# Reading a nanobody interface on a Pseudomonas borbori protein

The starting design is a 116-residue nanobody that sits against its target mainly through CDR2 and CDR3. That target is a PFL_4695 family integrating conjugative element protein from Pseudomonas borbori.

Target sequence: MLPVSSALLSPGNIAPRALNMPGLRPFFLLGGDPRSLSWLRENAARLRAMGAVGLAVEVADSEALSRIRATAPDLVIVPVNGDDIAARLRISHYPVLVTATRLDQ

Starting nanobody: QVQLQESGGGLVQAGGSLRLSCVASGRTSSDALVVWFRQAPGKERKFVAAIYLEATQYAESVKGRFTISRDNAKNTVHLQMNSLKPEDTAVYYCHSRNLLDGNEYWGKGTQVTVSS

Folding the sequences together gives this model.
């Protein structure tokens, strides 16, 4: 349901951090901002290779969502409020890749 | 332990409709990512549609013809397939994945055959 907003998240830098979540399948958080789109473009091949799914956590309308999806059309990217995930993983910024062993930007 | 079971496949003429169901037995989270894939003979398994909470995504080849929906009361995800074409012929699989706990499950698949 659009729009999607995430009060606990904003575009920005995240220092890489180790995780210990065995079995977790990769996913990433992003928004419709220029930083997120540049990151997605640069990382699309890597994200595809690992089978990562995307959560678009700040999306104003269907046109913004289409722009995000068009940047990496082979990936599953769904709009969703990211505040619960942000709280659970102690994340405050996107874009970010989450794997079983790392938070990585 | 979660088990997925697909149903609703079969033989249908081009232009017809089918409704696939993916029923989860056992305890599941309403926030699981559920994806339908399909695999035609001799081809790779391909994405068809996804649902996470109320958000949906469709492969370009099915957009406007297929609708994915979730009935949380019945732990069921549906794929309504309209205006079927022979190129939609495939085994359809549902896949359920919880993002934070690492659990994922596959159904055994259901055959859809569209005759011209």
């Amino acid at each position: 349901m659009l729009p999607v907003s995430s009060a606990l998240l904003s575009p920005g830098n995240i220092a890489p951090r180790a995780l210990n979540m065995p079995g977790l399948r990769p996913f990433f958080l992003l928004g419709g901002d220029p930083r997120s789109l540049s990151w997605l473009r640069e990382n699309a091949a890597r994200l595809r290779a690992m089978g990562a799914v995307g959560l678009a956590v700040e999306v104003a309308d269907s046109e913004a969502l289409s722009r995000i999806r068009a940047t990496a059309p082979d990936l599953v990217i769904v709009p969703v409020n990211g505040d619960d995930i942000a709280a659970r993983l102690r994340i405050s910024h996107y874009p970010v890749l989450v794997t079983a062993t790392r938070l990585d930007q | 332990q979660v088990q997925l079971q697909e149903s609703g496949g079969g033989l249908v003429q081009a232009g017809g409709s089918l409704r696939l169901s993916c029923v989860a037995s056992g305890r599941t989270s309403s926030d699981a990512l559920v994806v339908w894939f399909r695999q035609a003979p001799g081809k790779e398994r391909k994405f068809v549609a996804a649902i996470y909470l109320e958000a949906t995504q469709y492969a370009e080849s099915v957009k406007g013809r297929f609708t994915i929906s979730r009935d949380n009361a019945k732990n069921t995800v549906h794929l309504q397939m309209n205006s079927l074409k022979p190129e939609d012929t495939a085994v359809y699989y549902c896949h359920s994945r919880n993002l934070l706990d690492g659990n994922e499950y596959w159904g055994k698949g259901t055959q859809v055959t569209v005759s011209s």

Every structure and binding effect here is a prediction, not a laboratory finding. Numbering runs sequentially along each chain rather than by an antibody scheme.

In CDR2, Tyr52 rests on the target's Val78 and Val80, while Gln57 hydrogen-bonds to the target backbone at Leu75 and Ile77. In CDR3, Leu99 meets target Leu55, Leu100 lies against target Phe27 and Arg88, and Arg97 and Glu104 engage target Arg25. This design is our first running best.

## Q57R

After Q57R, how well does the nanobody bind? Far less well, the prediction says. Gln57 lies against target Arg69 while bonding to the nearby backbone, and with arginine no reliable pose emerges. A longer, positive side chain plausibly disrupts those bonds and repels Arg69.

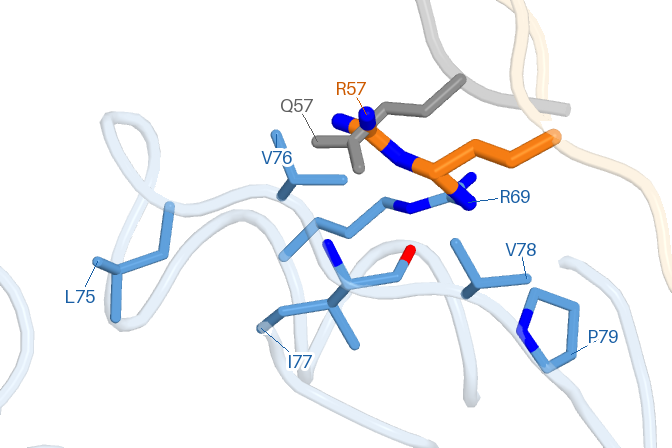
Q57R near target Arg69, Leu75 and Ile77, with the old side chain gray, the new one orange and target residues blue. Here and below, any dashes link polar atoms that lie close in one sampled model; the text goes by what most predictions agree on, which may be fewer bonds.

## Y52W

Does Y52W make the nanobody stick better? No, predicted binding is much worse. Tyrosine fits against target Val78 and Val80, whereas the tryptophan design cannot be placed with confidence. The double ring may be too bulky for this patch.

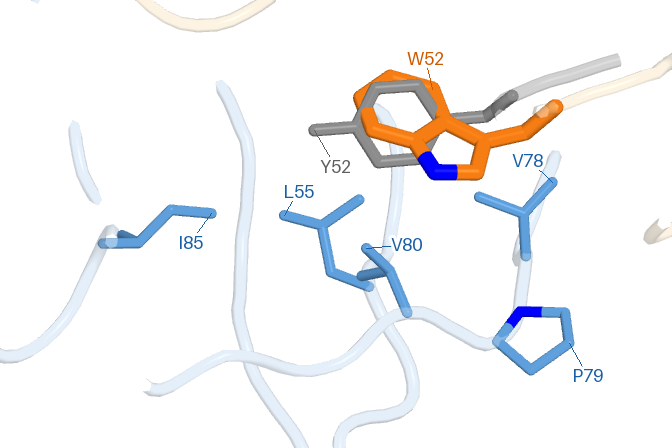
Y52W beside target Leu55, Val78 and Val80.

## L53R

Could L53R weaken the interaction? Unlikely; it is predicted to strengthen it. Leu53 in CDR2 only grazes target Val80. Arginine settles against that valine, hydrogen-bonds to the backbone of target Asn81 and forms a salt bridge with target Asp84. Its long stem and charged tip seem suited to a spot where nonpolar surface meets an acid. L53R joins the running best.

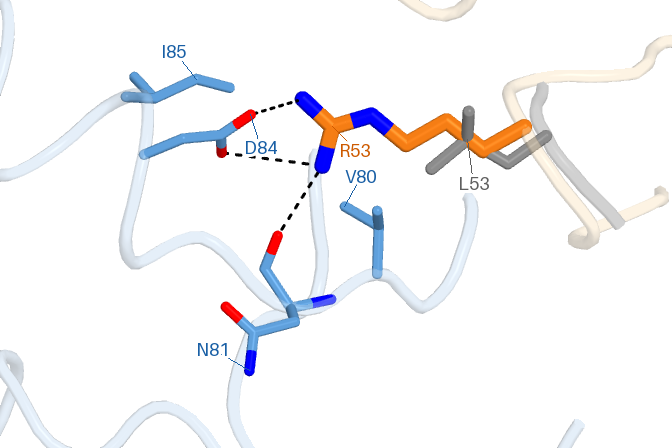
L53R with target Val80, Asn81 and Asp84.

## L99S

How does binding fare after L99S? It is expected to fall sharply. Leu99 in the running best touches target Phe27 and Leu55, and serine leaves no dependable pose. A small polar group probably cannot cover this oily surface.

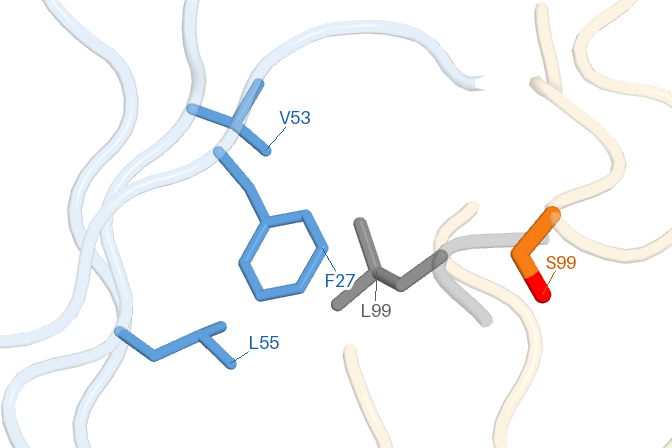
L99S, laid onto the earlier design's pose, near target Phe27, Val53 and Leu55.

## L33I+A50L+T56R+R97F

Would you expect L33I+A50L+T56R+R97F to give a tighter hold? The predicted hold is weaker. Phe97 still touches target Arg25 but cannot make arginine's hydrogen bonds to the target backbone at Arg25, Pro26 and Gly51. Ile33 loses target Val53, Arg56 loses the backbone hydrogen bond with target Arg69, and Leu50 merely brushes the surface. Any of these changes could contribute, and none is kept.

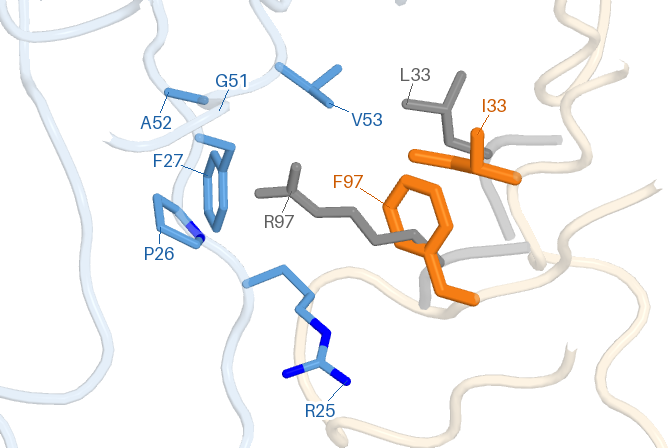
R97F and L33I with target Arg25, Pro26, Gly51 and Val53.

## Q57R+R97G+L99V+L100V

Might Q57R+R97G+L99V+L100V loosen the complex? Yes, severely, according to the prediction. No trustworthy pose remains. Q57R was already damaging alone, and the other mutations shorten CDR3 side chains that reached target Arg25, Phe27 and Leu55. We cannot separate their effects.

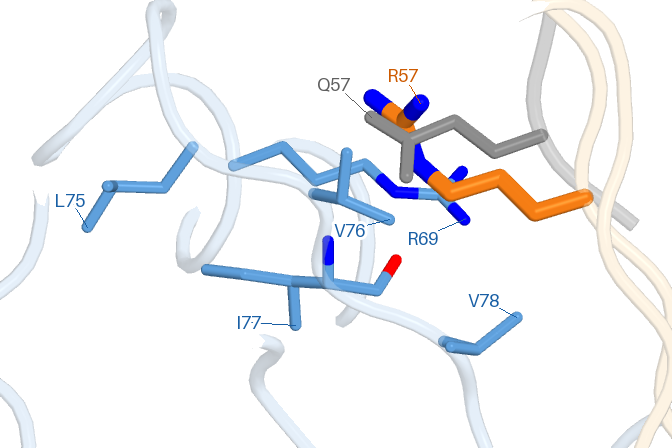
Q57R from this combination, near target Arg69, Val76 and Ile77.

## L99D

With L99D, how well does the design bind? Much less well, by prediction. Leucine's contacts with target Phe27 and Leu55 give way to an uncertain placement, as they did with serine. Burying a charge against hydrocarbon is likely to be costly.

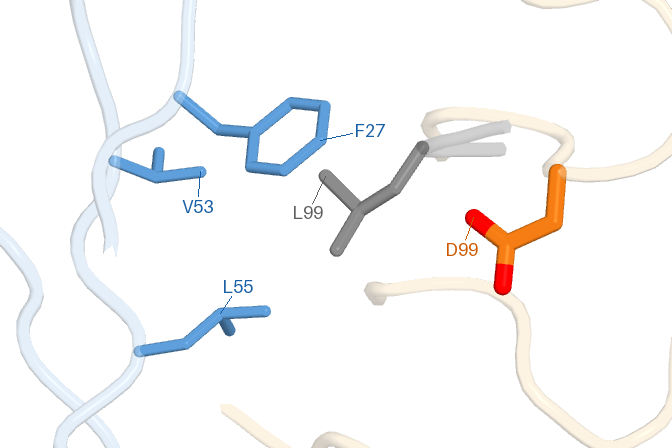
L99D, laid onto the earlier design's pose, beside target Phe27 and Leu55.

## L99I

Does L99I help the nanobody stick? Yes, modelled binding improves. Isoleucine keeps target Phe27 but gives up target Leu55, so the contacts do not explain the gain. Unlike serine and aspartate, it does preserve leucine's size and hydrophobic character. The running best now carries L53R+L99I.

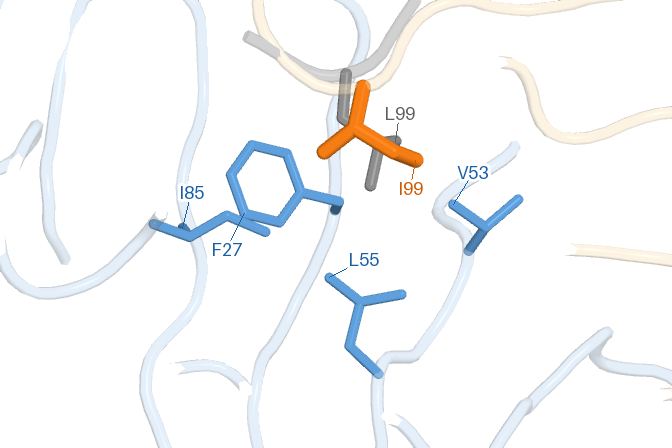
L99I among target Phe27, Val53, Leu55 and Ile85.

## L100F

Could L100F weaken binding? Yes, a large loss is predicted. Leu100 nestles among target Phe27, Ile85, Arg88 and Leu89, and phenylalanine keeps them all while adding target Met21. Elsewhere, binder Leu33 loses target Val76, and binder Arg97 comes close to the like charge of target Arg25. Perhaps the rigid ring shifts the fit, though the contacts hardly account for so large a drop.

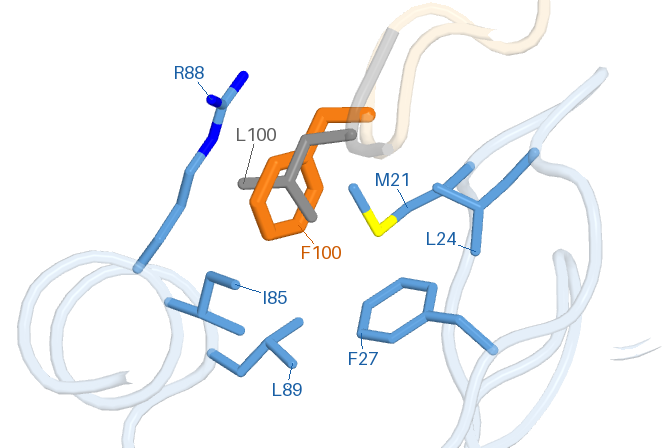
L100F with target Met21, Phe27, Ile85, Arg88 and Leu89.

## L100S

Where does L100S leave binding? About where it was, the prediction suggests. Serine trades leucine's nonpolar contacts for a backbone hydrogen bond with target Arg88, while binder Arg53 lets go of target Val80 and Asn81. Position 100 apparently tolerates shrinking better than enlarging. The running best keeps leucine.

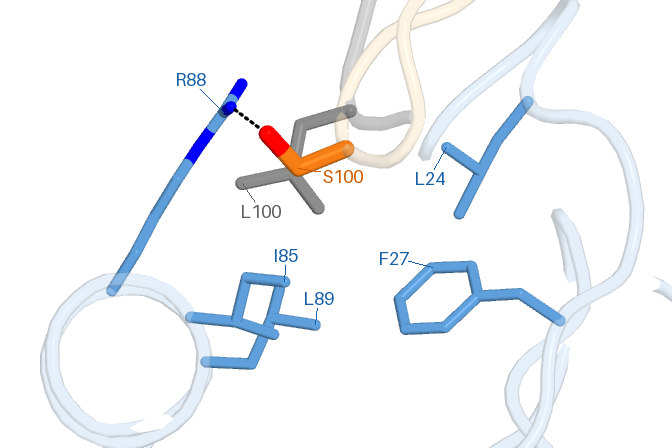
L100S near target Phe27, Ile85 and Arg88.

## G102S

In your view, does G102S improve the grip? It does, as computed. Gly102 in CDR3 skims the target loop from Gly23 to Arg25, and serine sits against Gly23. Binder Arg97 loses target Gly51 and Val53, however, so the contacts give a mixed account. Replacing a flexible glycine may also steady CDR3. G102S is carried forward.

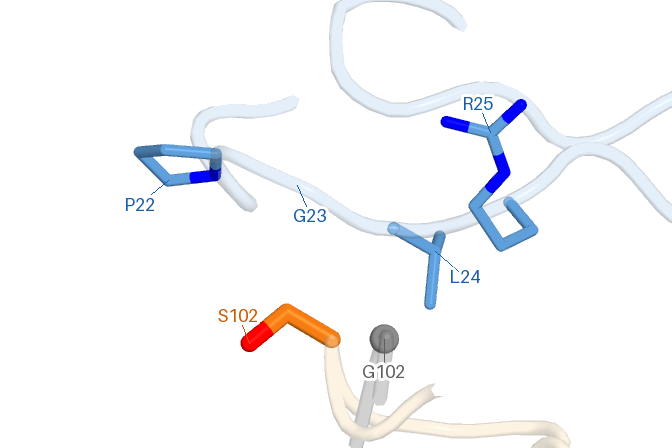
G102S beside target Gly23, Leu24 and Arg25.

## D31L+V34M+Y52F+A55G

Could D31L+V34M+Y52F+A55G weaken the interaction? Unlikely; stronger binding is predicted. Asp31 in CDR1 sits near target Asp84, acid beside acid. Leucine removes that pairing and touches target Ile85. Phe52 keeps tyrosine's contacts with target Leu55, Val78 and Val80 and also reaches Ile85.

Met34, like the valine before it, makes no lasting contact, and Gly55 largely gives up target Pro79. Less repulsion and better coverage of Ile85 are plausible reasons, but the gain belongs to the group. All four mutations enter the running best.

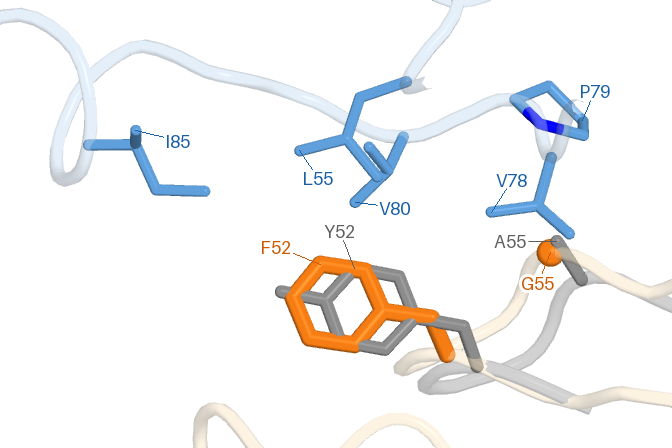
Y52F and A55G with target Leu55, Val78, Pro79, Val80 and Ile85.

## F52I

After F52I, how well does the nanobody bind? About as well as before, by prediction. Isoleucine holds target Val78 and Val80 but loses Leu55 and Ile85. Binder Ile99 picks up Leu55, which may compensate. A ring seems optional here, though Phe52 stays in the running best.

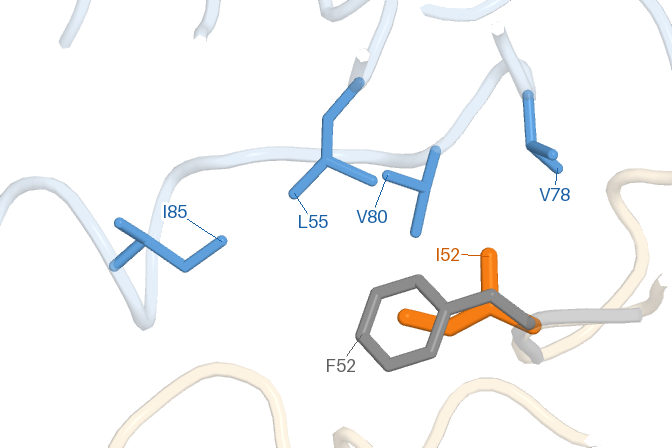
F52I near target Leu55, Val78, Val80 and Ile85.

## L31Q

Does L31Q make the design stick better? No, predicted binding is worse. Glutamine only brushes target Asp84, and binder positions 31 and 52 both lose target Ile85. Binder Arg53 regains its hydrogen bond to target Asn81, evidently without making up the difference. Since glutamine is neutral, leucine probably offers useful hydrophobic contact beyond simply lacking a charge.

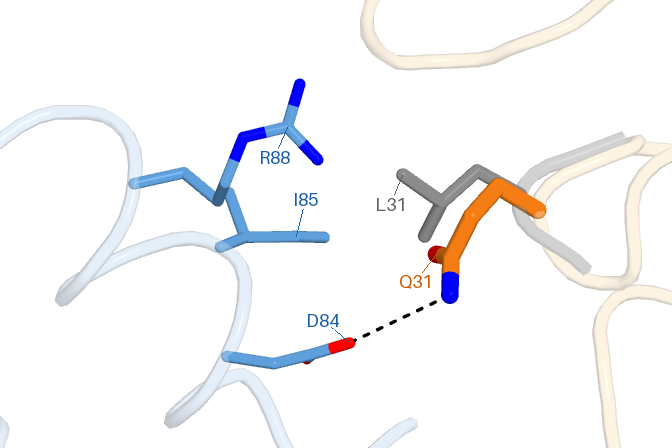
L31Q beside target Asp84, Ile85 and Arg88.

## D101S

Might D101S weaken the hold? Unlikely; it is expected to stay similar. Aspartate and serine alike make only glancing contact with target Leu24 and Arg25, so this CDR3 charge seems to contribute little. Asp101 remains.

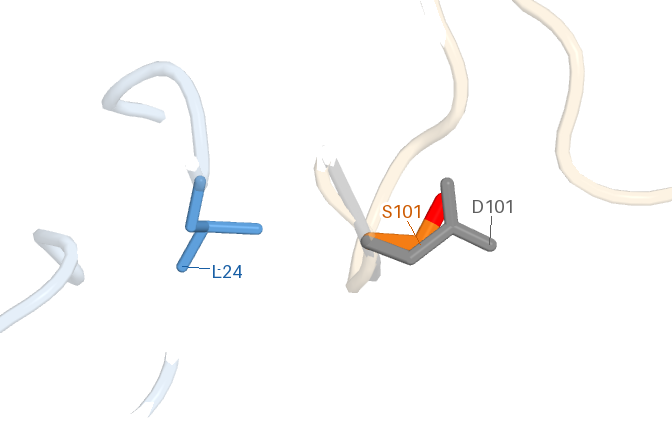
D101S next to target Leu24.

## L31D+R53G+E54R+D101S

How does binding stand after L31D+R53G+E54R+D101S? It is predicted to be far weaker. Gly53 loses target Val80 and the salt bridge with target Asp84, while neither Asp31 nor binder Phe52 holds target Ile85. Arg54 and Ser101 stay at the fringe. D101S alone changed little, which points toward positions 31 and 53 without isolating either. The running best is unchanged.

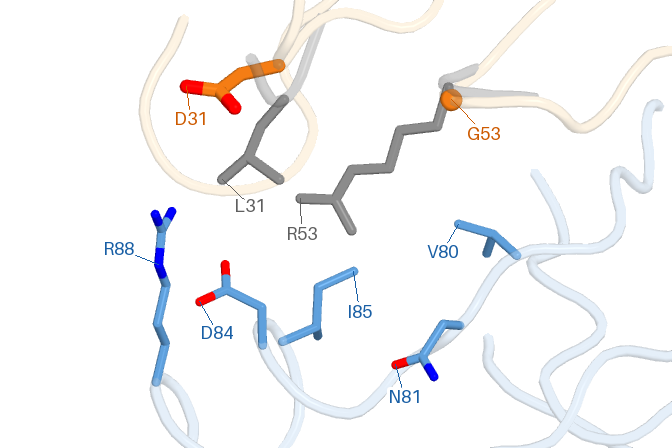
R53G and L31D with target Val80, Asn81, Asp84 and Ile85.

## What this target wants

The best design overall carries D31L+V34M+Y52F+L53R+A55G+L99I+G102S. It is predicted to bind far better than the start, with a confidently modelled interface.

Final nanobody: QVQLQESGGGLVQAGGSLRLSCVASGRTSSLALMVWFRQAPGKERKFVAAIFREGTQYAESVKGRFTISRDNAKNTVHLQMNSLKPEDTAVYYCHSRNILDSNEYWGKGTQVTVSS

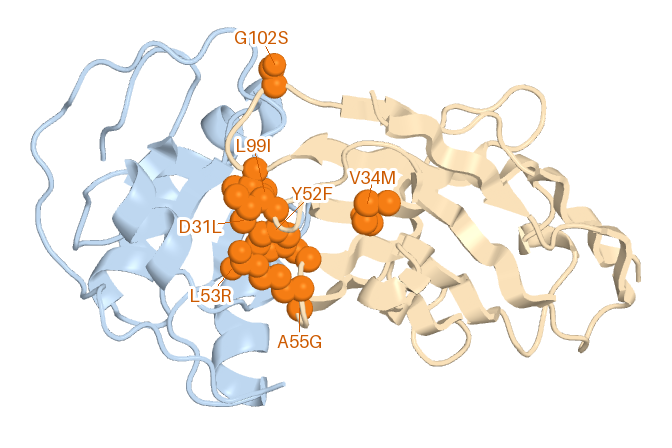
The whole final complex, with the target pale blue, the binder pale orange and side chains that differ from the start as orange spheres.

The predictions favor moderately sized hydrophobic side chains over the target's Phe27, Leu55, Val78, Val80 and Ile85: leucine at binder position 31, phenylalanine or isoleucine at 52, and isoleucine at 99. Binder Leu33 and framework Phe47 extend this coverage to target Val53 and Val76.

Around that patch they favor well-placed polar groups: Arg53 paired with target Asp84, Gln57 and Arg97 bonding to the target backbone, and Ser102 against target Gly23. Thr56 and Glu104 retain their links to target Arg69 and Arg25, respectively. Binder positions 100 and 101 each accept serine.

They disfavor tryptophan at binder position 52, phenylalanine at 100, arginine at 57, serine or aspartate at 99, and a polar replacement at 31. On this surface, the predictions reward matching size and chemistry more consistently than touching more residues.